# Substitutions in an antibody Fv modelled against a DUF2922 protein

The target was a DUF2922 domain-containing protein from Eubacteriales, possibly just one domain of it: MAEITKKNLVLTFGTGAGKEVKITIAKPKEGLTSGEISSAMTTIIAANALGEDSLVATKVSAKYVVQQTEAITLA

The starting binder was an antibody Fv: VH: QVQLQESGPGLVKPSETLSLTCAVSGYSISSGALWGWIRQPPGKGLEWIGSIFYNGRAIYNPSLKSRVTISVDTSKNQFSLKLSSVTAADTAVYYCAGFDEDLGTFSNWGQGTLVTVSS VL: QSVLTQPPSVSAAPGQKVTISCSGSSSKAESYRISWYQQLPGTAPKLLIYDNNKRLSGIPDRFSGSKSGTSATLGITGLQTGDEADYYCGTFDHNNNYVFGGGTKLEIK

This is the structural model for those sequences.
Amino acid sequence: MAEITKKNLVLTFGTGAGKEVKITIAKPKEGLTSGEISSAMTTIIAANALGEDSLVATKVSAKYVVQQTEAITLA
Amino acid sequence: QVQLQESGPGLVKPSETLSLTCAVSGYSISSGALWGWIRQPPGKGLEWIGSIFYNGRAIYNPSLKSRVTISVDTSKNQFSLKLSSVTAADTAVYYCAGFDEDLGTFSNWGQGTLVTVSS
Amino acid sequence: QSVLTQPPSVSAAPGQKVTISCSGSSSKAESYRISWYQQLPGTAPKLLIYDNNKRLSGIPDRFSGSKSGTSATLGITGLQTGDEADYYCGTFDHNNNYVFGGGTKLEIK
Repeated sequence: MAEITKKNLVLTFGTGAGKEVKITIAKPKEGLTSGEISSAMTTIIAANALGEDSLVATKVSAKYVVQQTEAITLA
Repeated sequence: QVQLQESGPGLVKPSETLSLTCAVSGYSISSGALWGWIRQPPGKGLEWIGSIFYNGRAIYNPSLKSRVTISVDTSKNQFSLKLSSVTAADTAVYYCAGFDEDLGTFSNWGQGTLVTVSS
Repeated sequence: QSVLTQPPSVSAAPGQKVTISCSGSSSKAESYRISWYQQLPGTAPKLLIYDNNKRLSGIPDRFSGSKSGTSATLGITGLQTGDEADYYCGTFDHNNNYVFGGGTKLEIK
């Protein structure tokens, strides 16, 4: 039986000039909708413009990265 | 279905302040991150004036920064441009535009409004 | 301050093809994500191409974009008289300024 040992939400943004910025969220809340994730990314873009030298301007992708362990039963 | 519409006086006297408002319909201004003003003098190219985030943070073209203020009113779903100390060189068609965070560019434009600076 | 250089004009006959260039002035332009806008006479600019080569939904496939190094290209095939317009490239530069090219007037014969 495969067991999930790690689950991260990885958000990828673009700067105005075309570079990528990633934010990794460990142990994300269960049941997040694509709309909720998209809204959170818009909020991050607006806040990043307040705190960074580079403009974070685009939503590139959002994905879960999951690690699993599957035990093999030995004869 | 997103629509942007510029409004304001079409004639402004030299040394006064040019003031325009962009009304956004079919989309909440706080759902997009960035909103911009672009102008085009008659017969010339496009010039970005500046942009504003829905939370009020603005970025400005360095060549205009000393004279420009952009503001946002999320309760009215509008954002505004003020350009102070105008001269004949500020005569242009003024466009408002919305930045699409998925496309990474200004995808929705108003129809534009001509502002003439003349005494 | 970044500059996007476009030829002032290009011309061709109906049915032919043209390319319009947009060249960045520094090596930092290699990472720029170029958009292309069409401006028909008396109208607002209209987005055609974003992210260098992606066509906006509803834009005919005879419009195409490409980018190599610091230079981007808009290609238009099967030219029609309705394609007569000004064309602009645009991008955010590395200083968070939005920059337009100077514009290219396309004349159809």

Binder residues are labelled VH or VL and numbered sequentially along each chain; all others belong to the target. Every structure and binding effect here was computed, not measured.

The site spanned a helix carrying Thr42, Ile45 and Ala46, a strand from Ala57 to Lys59, a loop around Leu55, and the small residues Gly16 to Gly18. Initially, CDR-H1 and CDR-H2 lay against the helix, CDR-H3 met the strand and helix, and VL covered Gly16 to Gly18 and the Leu55 loop. Each variant was built on and compared with the best design so far, called the template.

## VH Arg57→Tyr / VL Ser31→Thr

Within the binder, VH Arg57→Tyr / VL Ser31→Thr was predicted to decrease affinity. In CDR-H2, tyrosine packed against Leu55 where arginine had made no lasting contact, and in CDR-L1, threonine kept serine's hydrogen bond to the Ala17 backbone. However, VH Glu101 lost its hold on Thr42 and its salt bridge to Lys59, which may have outweighed the new packing.

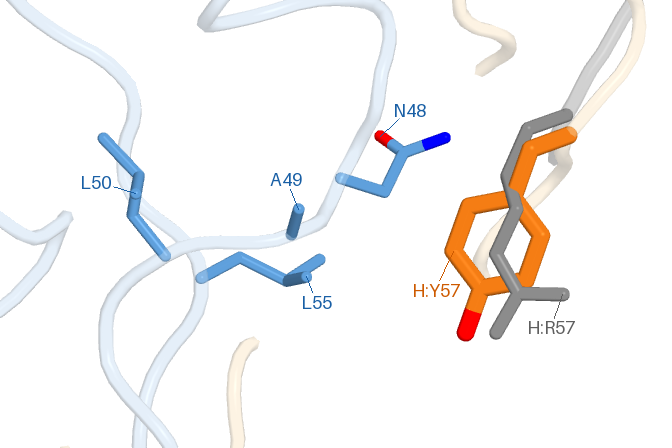
VH Arg57→Tyr near target Asn48, Ala49, Leu50 and Leu55, with the old side chain gray, the new one orange and the target blue. Only one of the repeated predictions is pictured each time, with dashes for its possible hydrogen bonds; the text goes by what most predictions agree on, which may be fewer bonds.

## VH Ser31→Trp / VL Ser31→Ile

With VH Ser31→Trp / VL Ser31→Ile built in, the target was expected to find the Fv a looser partner. Despite its bulk, the CDR-H1 tryptophan only grazed Thr42, as serine had. Isoleucine, lacking a hydroxyl, gave up the hydrogen bond to the Ala17 backbone, a plausible cost.

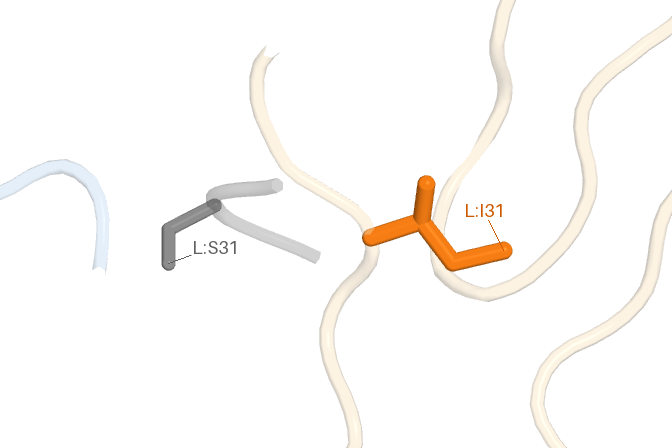
VL Ser31→Ile, with the old binder overlaid on the new pose and no target residue near enough to draw.

## VH Phe99→Trp / VH Asp102→Gln

The VH Phe99→Trp / VH Asp102→Gln form gripped the target more tightly in the model and became the template. Both positions lie in CDR-H3. Phenylalanine had rested on Ala57 and Thr58; tryptophan packed on Ala57 and hydrogen-bonded to its backbone. An indole offers an NH that a phenyl ring lacks, which may suit this strand. Glutamine, like aspartate, remained peripheral to Lys59, while VL Ser31 gained packing on Lys19. Neither substitution was tested alone.

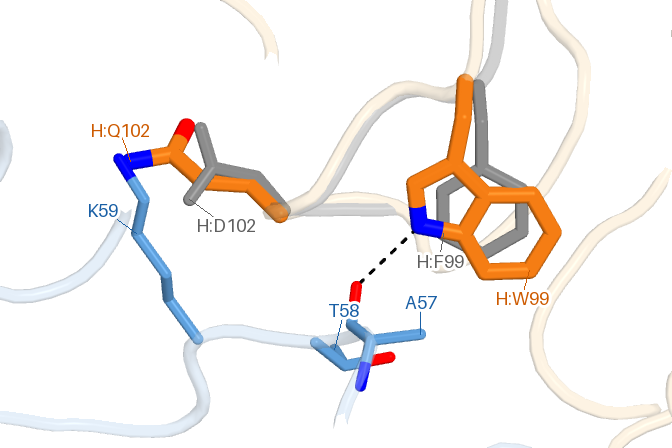
VH Phe99→Trp / VH Asp102→Gln beside target Ala57, Thr58 and Lys59.

## VH Tyr54→Ile / VL Phe92→Trp

For VH Tyr54→Ile / VL Phe92→Trp, the computed verdict was a severely impaired binder. The CDR-H2 tyrosine had packed on Thr42 and Ala46 and hydrogen-bonded to Thr43, whereas isoleucine scarcely reached Ala46. In CDR-L3, tryptophan preserved the packing on Gly16 and Leu55. VH Ala33 gained contact with Ala46, but VH Glu101 lost Thr42 and its salt bridge, suggesting a weakened hold on the helix.

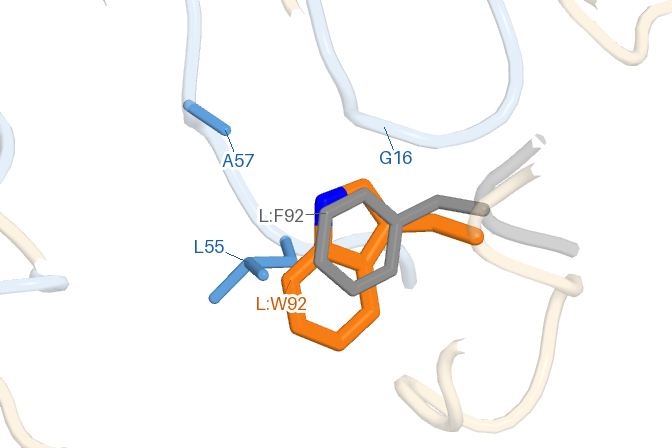
VL Phe92→Trp with target Gly16, Leu55 and Ala57.

## VH Ser30→Thr / VH Phe106→Tyr / VL Asn96→Asp

The VH Ser30→Thr / VH Phe106→Tyr / VL Asn96→Asp change increased predicted affinity, and all three substitutions were carried forward. The contacts did not reveal why. VH position 30 still brushed Thr42, and VH position 106 made no steady contact before or after. The CDR-L3 aspartate, like asparagine, packed on Ser54 and Leu55 and hydrogen-bonded to the Leu55 backbone.

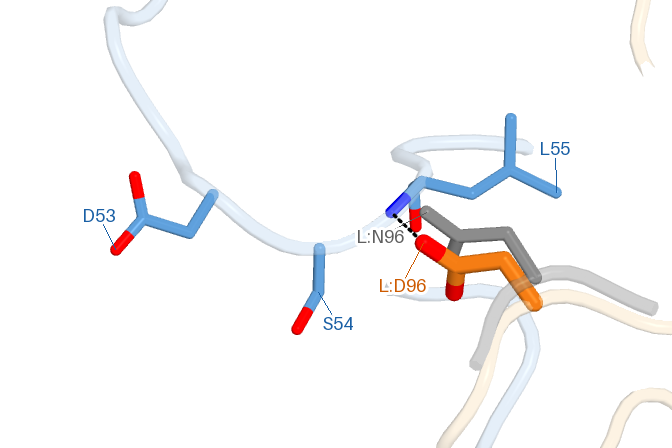
VL Asn96→Asp beside target Asp53, Ser54 and Leu55.

## VH Phe53→Val / VL Ser31→Thr

Engineering in VH Phe53→Val / VL Ser31→Thr made the Fv a looser predicted partner. The CDR-H2 phenylalanine had spanned Ile45, Ala46 and Leu55; the smaller valine reached only Ala46. Its neighbors suffered too: VH Tyr54 lost its bond to Thr43, VH Asn55 its packing on Ala46, and VH Arg57 a bond it had by now formed to the Ile45 backbone. Threonine again kept the Ala17 bond, making the missing ring the likelier cause.

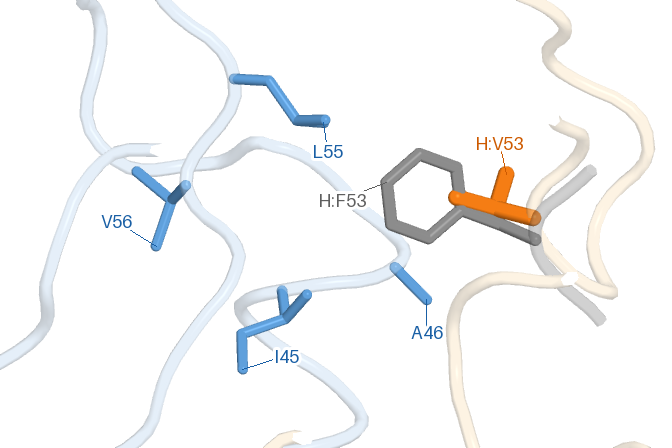
VH Phe53→Val facing target Ile45, Ala46, Leu55 and Val56.

## VH Ala58→Thr / VH Gln102→Phe

The VH Ala58→Thr / VH Gln102→Phe form was predicted to hold the target more tightly and became the new template. Glutamine had merely skimmed Ser38 and Lys59, but phenylalanine packed against Lys59. Lysine's long hydrocarbon stem and positive tip can both pair well with an aromatic ring. VH position 58, in CDR-H2, had no steady contact either way, although an indirect contribution remained possible.

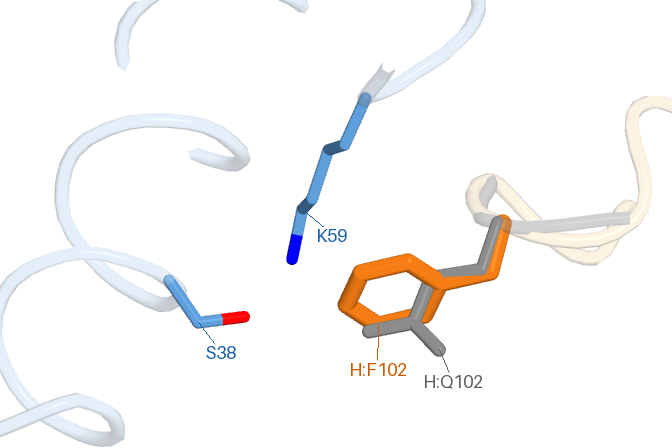
VH Gln102→Phe with target Ser38 and Lys59.

## VH Phe53→Arg / VH Arg57→Leu

VH Phe53→Arg / VH Arg57→Leu was judged a greatly impaired binder in the predictions. The incoming arginine bonded to the Ile45 backbone and touched Ala46, but lost the ring's packing on Ile45 and Leu55. The outgoing arginine had bonded to the Ile45 and Ala46 backbone and rested on Asn48; leucine only skirted that area. VH Asn55 also lost packing on Ala46. The exchange apparently put polar and nonpolar groups where each was less useful.

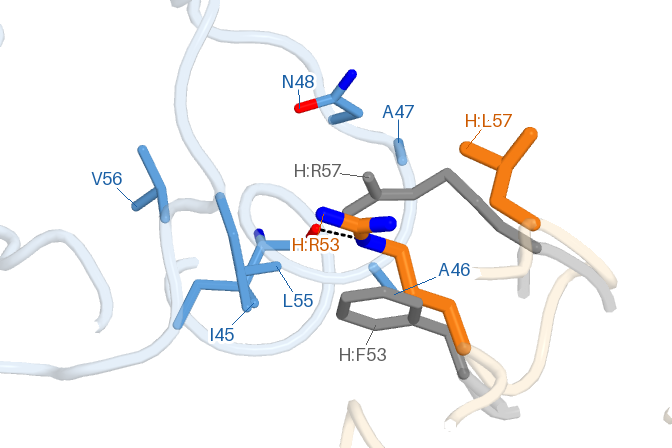
VH Phe53→Arg / VH Arg57→Leu near target Ile45 to Asn48, Leu55 and Val56.

## VH Ile59→Leu / VL Asp96→Asn

The VH Ile59→Leu / VL Asp96→Asn change lowered the computed affinity. In CDR-H2, leucine packed on Leu55 as isoleucine had. Asparagine kept the packing and backbone bond at Leu55 but lost Ser54, while VL Arg33 gained packing on Gly18. Together with the earlier gain, this hinted at a preference for aspartate, though neither variant isolated it.

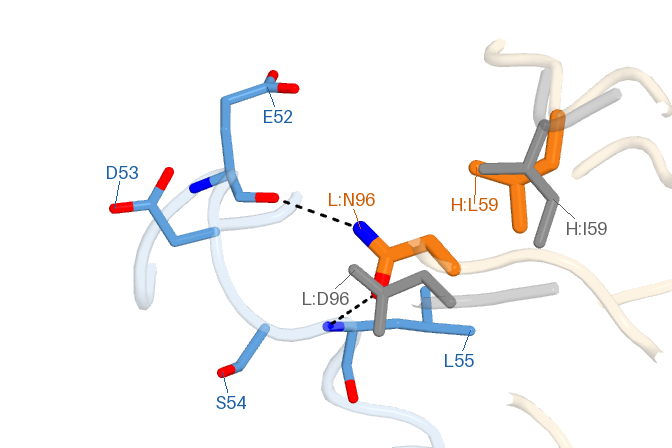
VL Asp96→Asn / VH Ile59→Leu beside target Glu52 to Leu55.

## VH Phe53→Leu / VL His94→Val

Given VH Phe53→Leu / VL His94→Val, the target was predicted to find the Fv a far looser partner. Leucine hardly touched Ile45 and Ala46 and missed Leu55, while the hydrogen bonds from VH Tyr54 and VH Arg57 to the helix disappeared. The CDR-L3 valine stayed marginal, as histidine had been near Ala17, and VL Arg33 gained packing on Gly18. Hydrophobicity alone seemed unable to replace a broad, flat ring.

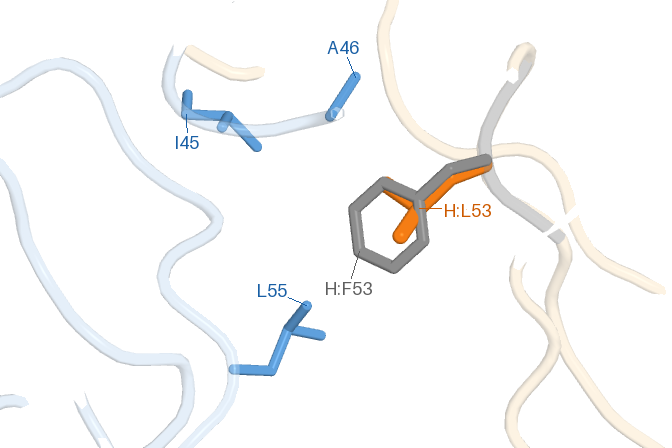
VH Phe53→Leu with target Ile45, Ala46 and Leu55.

## VL Tyr32→Lys / VL Asp93→Tyr

The VL Tyr32→Lys / VL Asp93→Tyr form had a weaker modelled grip. The CDR-L1 tyrosine had covered Ala17, whereas the flexible lysine just brushed it and Gly16. In CDR-L3, the new tyrosine lost even aspartate's faint contact with Ala17. VH Ile59 also left Leu55 and VL Asp96 left Ser54, so the cost may have spread across both loops of the target.

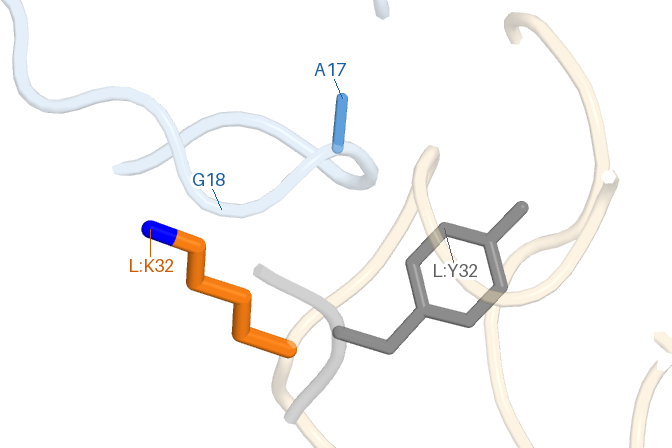
VL Tyr32→Lys beside target Ala17 and Gly18.

## VH Asn55→His / VH Glu101→Met

The predicted verdict on VH Asn55→His / VH Glu101→Met was a much poorer binder. In CDR-H2, histidine reproduced asparagine's packing and backbone bond at Ala46. In CDR-H3, methionine retained glutamate's packing on Thr42, Ile45 and Lys59, plus the backbone-to-backbone bond with Lys59. Without a carboxylate, however, it lost the Thr42 hydrogen bond and Lys59 salt bridge, probably an important cost. Bonds from VH Tyr54 to Thr43 and VH Arg57 to Ala46 also vanished.

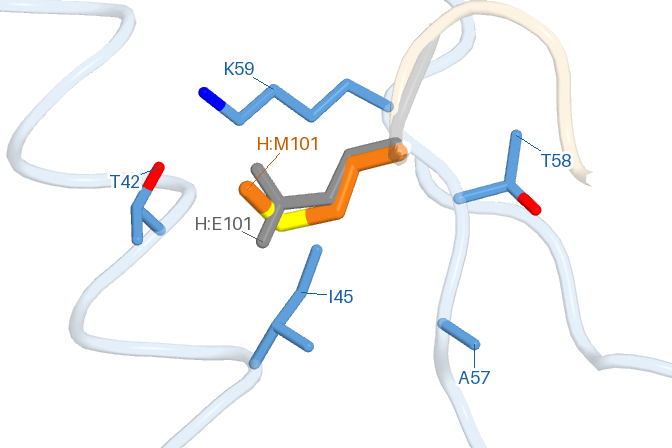
VH Glu101→Met among target Thr42, Ile45, Ala57, Thr58 and Lys59.

## VH Ile59→Glu / VL Asp96→Ser

Within the Fv, VH Ile59→Glu / VL Asp96→Ser sharply decreased predicted affinity. Glutamate abandoned isoleucine's packing on Leu55, as might be expected of a charged group facing a hydrophobic one. Serine kept aspartate's contacts with Leu55 but not Ser54, and VH Arg57 lost its bond to Ala46. Thinner coverage of the Leu55 loop from both chains was a likely explanation.

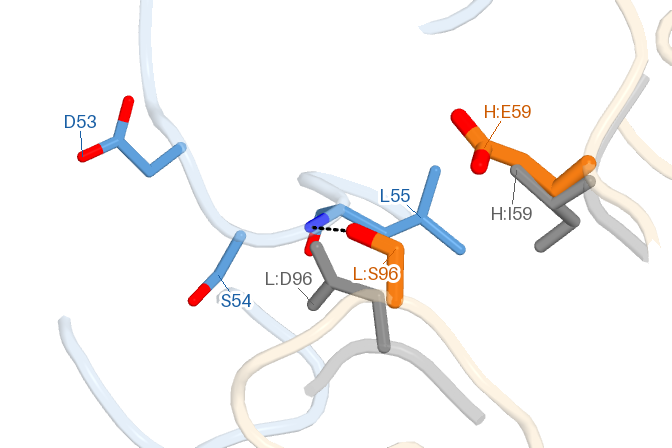
VL Asp96→Ser / VH Ile59→Glu near target Asp53, Ser54 and Leu55.

## VH Ser31→Gly / VH Tyr54→Ile

Introducing VH Ser31→Gly / VH Tyr54→Ile was expected to make the Fv a looser partner. Glycine, like serine, made only glancing contact with Thr42. Isoleucine again forfeited tyrosine's Thr43 hydrogen bond and most of its contact with Ala46, and VH Asn55 stopped packing there too. The short, branched side chain seemed a poor fit for this face of the helix.

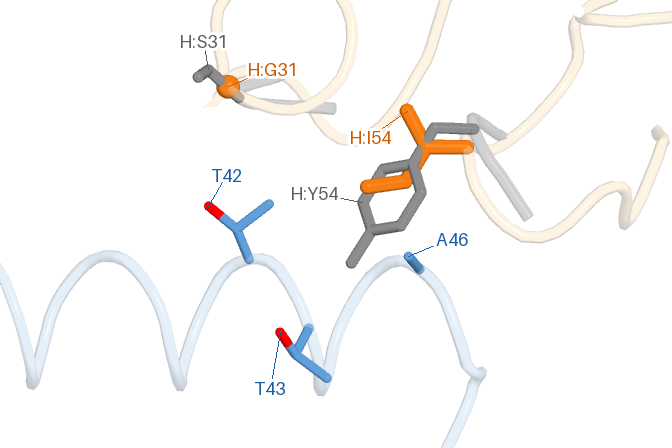
VH Tyr54→Ile / VH Ser31→Gly with target Thr42, Thr43 and Ala46.

## VH Ser31→His / VL Phe92→Val

The VH Ser31→His / VL Phe92→Val form gripped less tightly in the model. Histidine got no more from Thr42 than serine had. Valine kept phenylalanine's contact with Gly16 but traded Leu55 for Val56, and VL Tyr32 came off Ala17. The ring may have both bridged the target's loops and supported its neighbor.

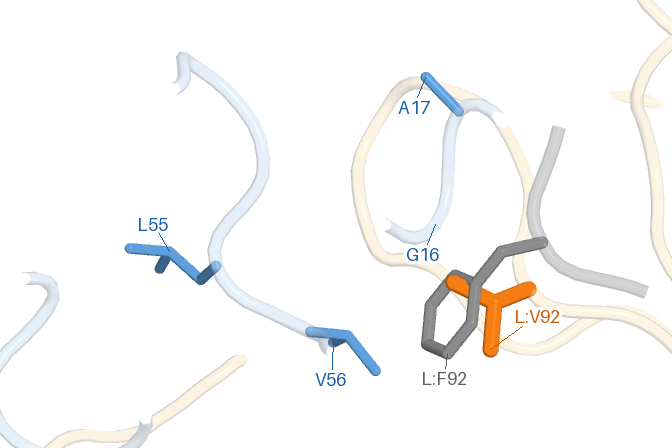
VL Phe92→Val near target Gly16, Ala17, Leu55 and Val56.

## VL Arg33→His / VL Asp96→Gly

VL Arg33→His / VL Asp96→Gly came out of the computation as a badly impaired binder. In CDR-L1, arginine had only grazed Gly18, whereas histidine packed on Gly16 and Gly18 and made a backbone-to-backbone bond with Gly16. Glycine, however, lost aspartate's packing on Ser54 and Leu55 and its bond to the Leu55 backbone. VH Arg57 also released the helix backbone. These losses apparently outweighed the gains.

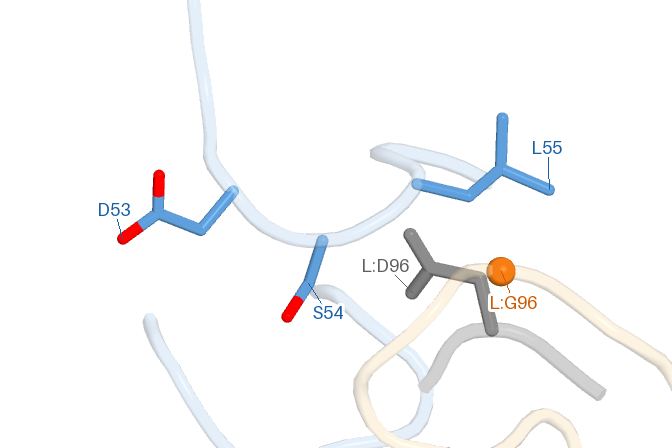
VL Asp96→Gly beside target Asp53, Ser54 and Leu55.

## VH Gly104→Arg / VL Ser31→Gln

The VH Gly104→Arg / VL Ser31→Gln change reduced the modelled affinity. In CDR-H3, arginine packed on and hydrogen-bonded to Thr58, which glycine had scarcely touched. Glutamine lost serine's bond to the Ala17 backbone and only skimmed Ala17 to Lys19. That loss, or the removal of glycine's backbone flexibility, could have offset the new contact.

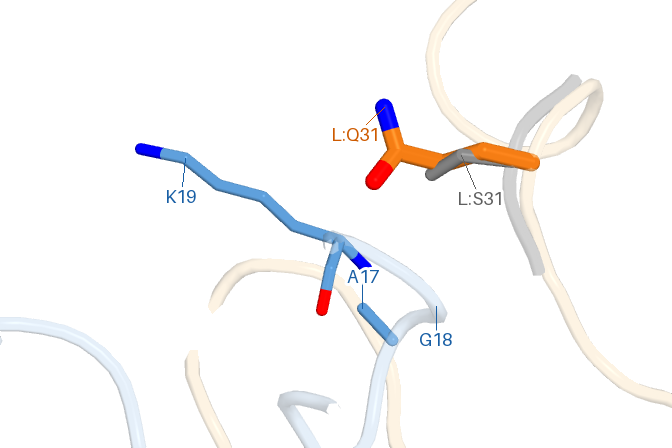
VL Ser31→Gln with target Ala17, Gly18 and Lys19.

## VH Tyr54→Phe / VH Glu101→Ala / VH Ser107→Ala

With VH Tyr54→Phe / VH Glu101→Ala / VH Ser107→Ala, the target was predicted to find the Fv a looser partner. Phenylalanine kept Ala46 and added Thr42 but lacked the hydroxyl for Thr43. Alanine at VH position 101 kept the packing and backbone bond at Lys59, losing the salt bridge, Thr42 and Ile45. VH position 107 never engaged the target steadily. Lost polar contacts offered the simplest explanation.

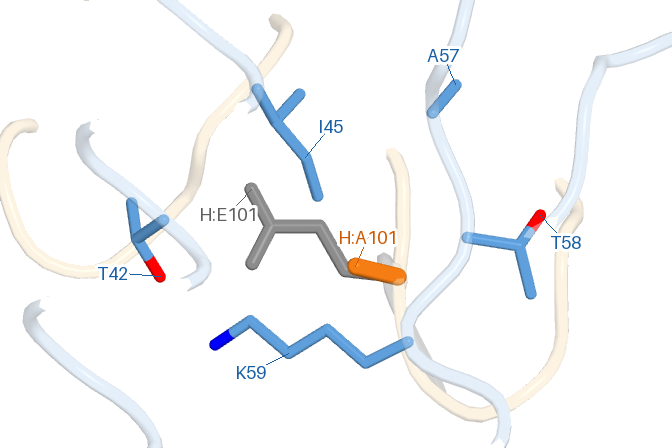
VH Glu101→Ala among target Thr42, Ile45, Ala57, Thr58 and Lys59.

## What this target wants from a binder

The best design combined VH Ser30→Thr / VH Ala58→Thr / VH Phe99→Trp / VH Asp102→Phe / VH Phe106→Tyr / VL Asn96→Asp. It was predicted to bind far better than the starting Fv, with moderate confidence in the modelled interface.

Its sequence was: VH: QVQLQESGPGLVKPSETLSLTCAVSGYSITSGALWGWIRQPPGKGLEWIGSIFYNGRTIYNPSLKSRVTISVDTSKNQFSLKLSSVTAADTAVYYCAGWDEFLGTYSNWGQGTLVTVSS VL: QSVLTQPPSVSAAPGQKVTISCSGSSSKAESYRISWYQQLPGTAPKLLIYDNNKRLSGIPDRFSGSKSGTSATLGITGLQTGDEADYYCGTFDHNDNYVFGGGTKLEIK

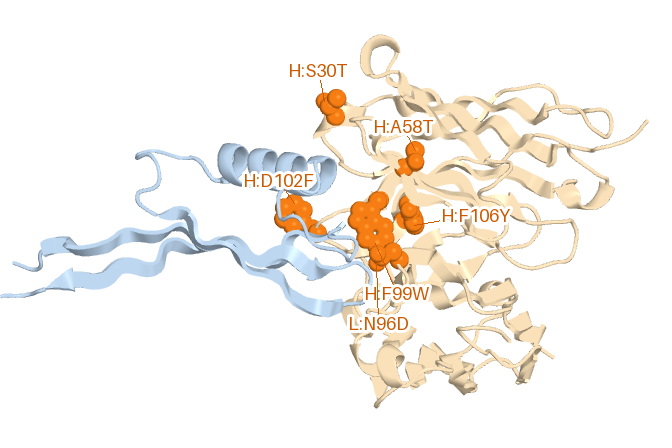
The final complex, with the target pale blue, the binder pale orange and side chains that differ from the start as orange spheres.

Because substitutions came in groups, the preferences at single positions are inferences. On the helix, the predictions favored VH Phe53 spanning Ile45, Ala46 and Leu55, with VH Ala33 packed nearby. Around that core, they favored VH Tyr54 bonding to Thr43, and hydrogen-bond donors at VH Asn55 and VH Arg57 facing the backbone.

Along the strand, they favored VH Trp99 at the Ala57 backbone, an acidic VH Glu101 linking Thr42 to Lys59, and an aromatic VH Phe102 against Lys59. Leu55 was best served by hydrophobic VH Ile59 and VL Phe92, with VL Asp96 at its backbone. At Ala17, the favored partners were the small hydroxyl side chain of VL Ser31 and the ring of VL Tyr32.

The predictions argued against replacing the interface rings with aliphatic or charged side chains, removing the VH Glu101 carboxylate, putting a charge at VH position 59, or shrinking VL Asp96. Variants that gained a new contact while surrendering these packing interactions or backbone hydrogen bonds were predicted to bind less well.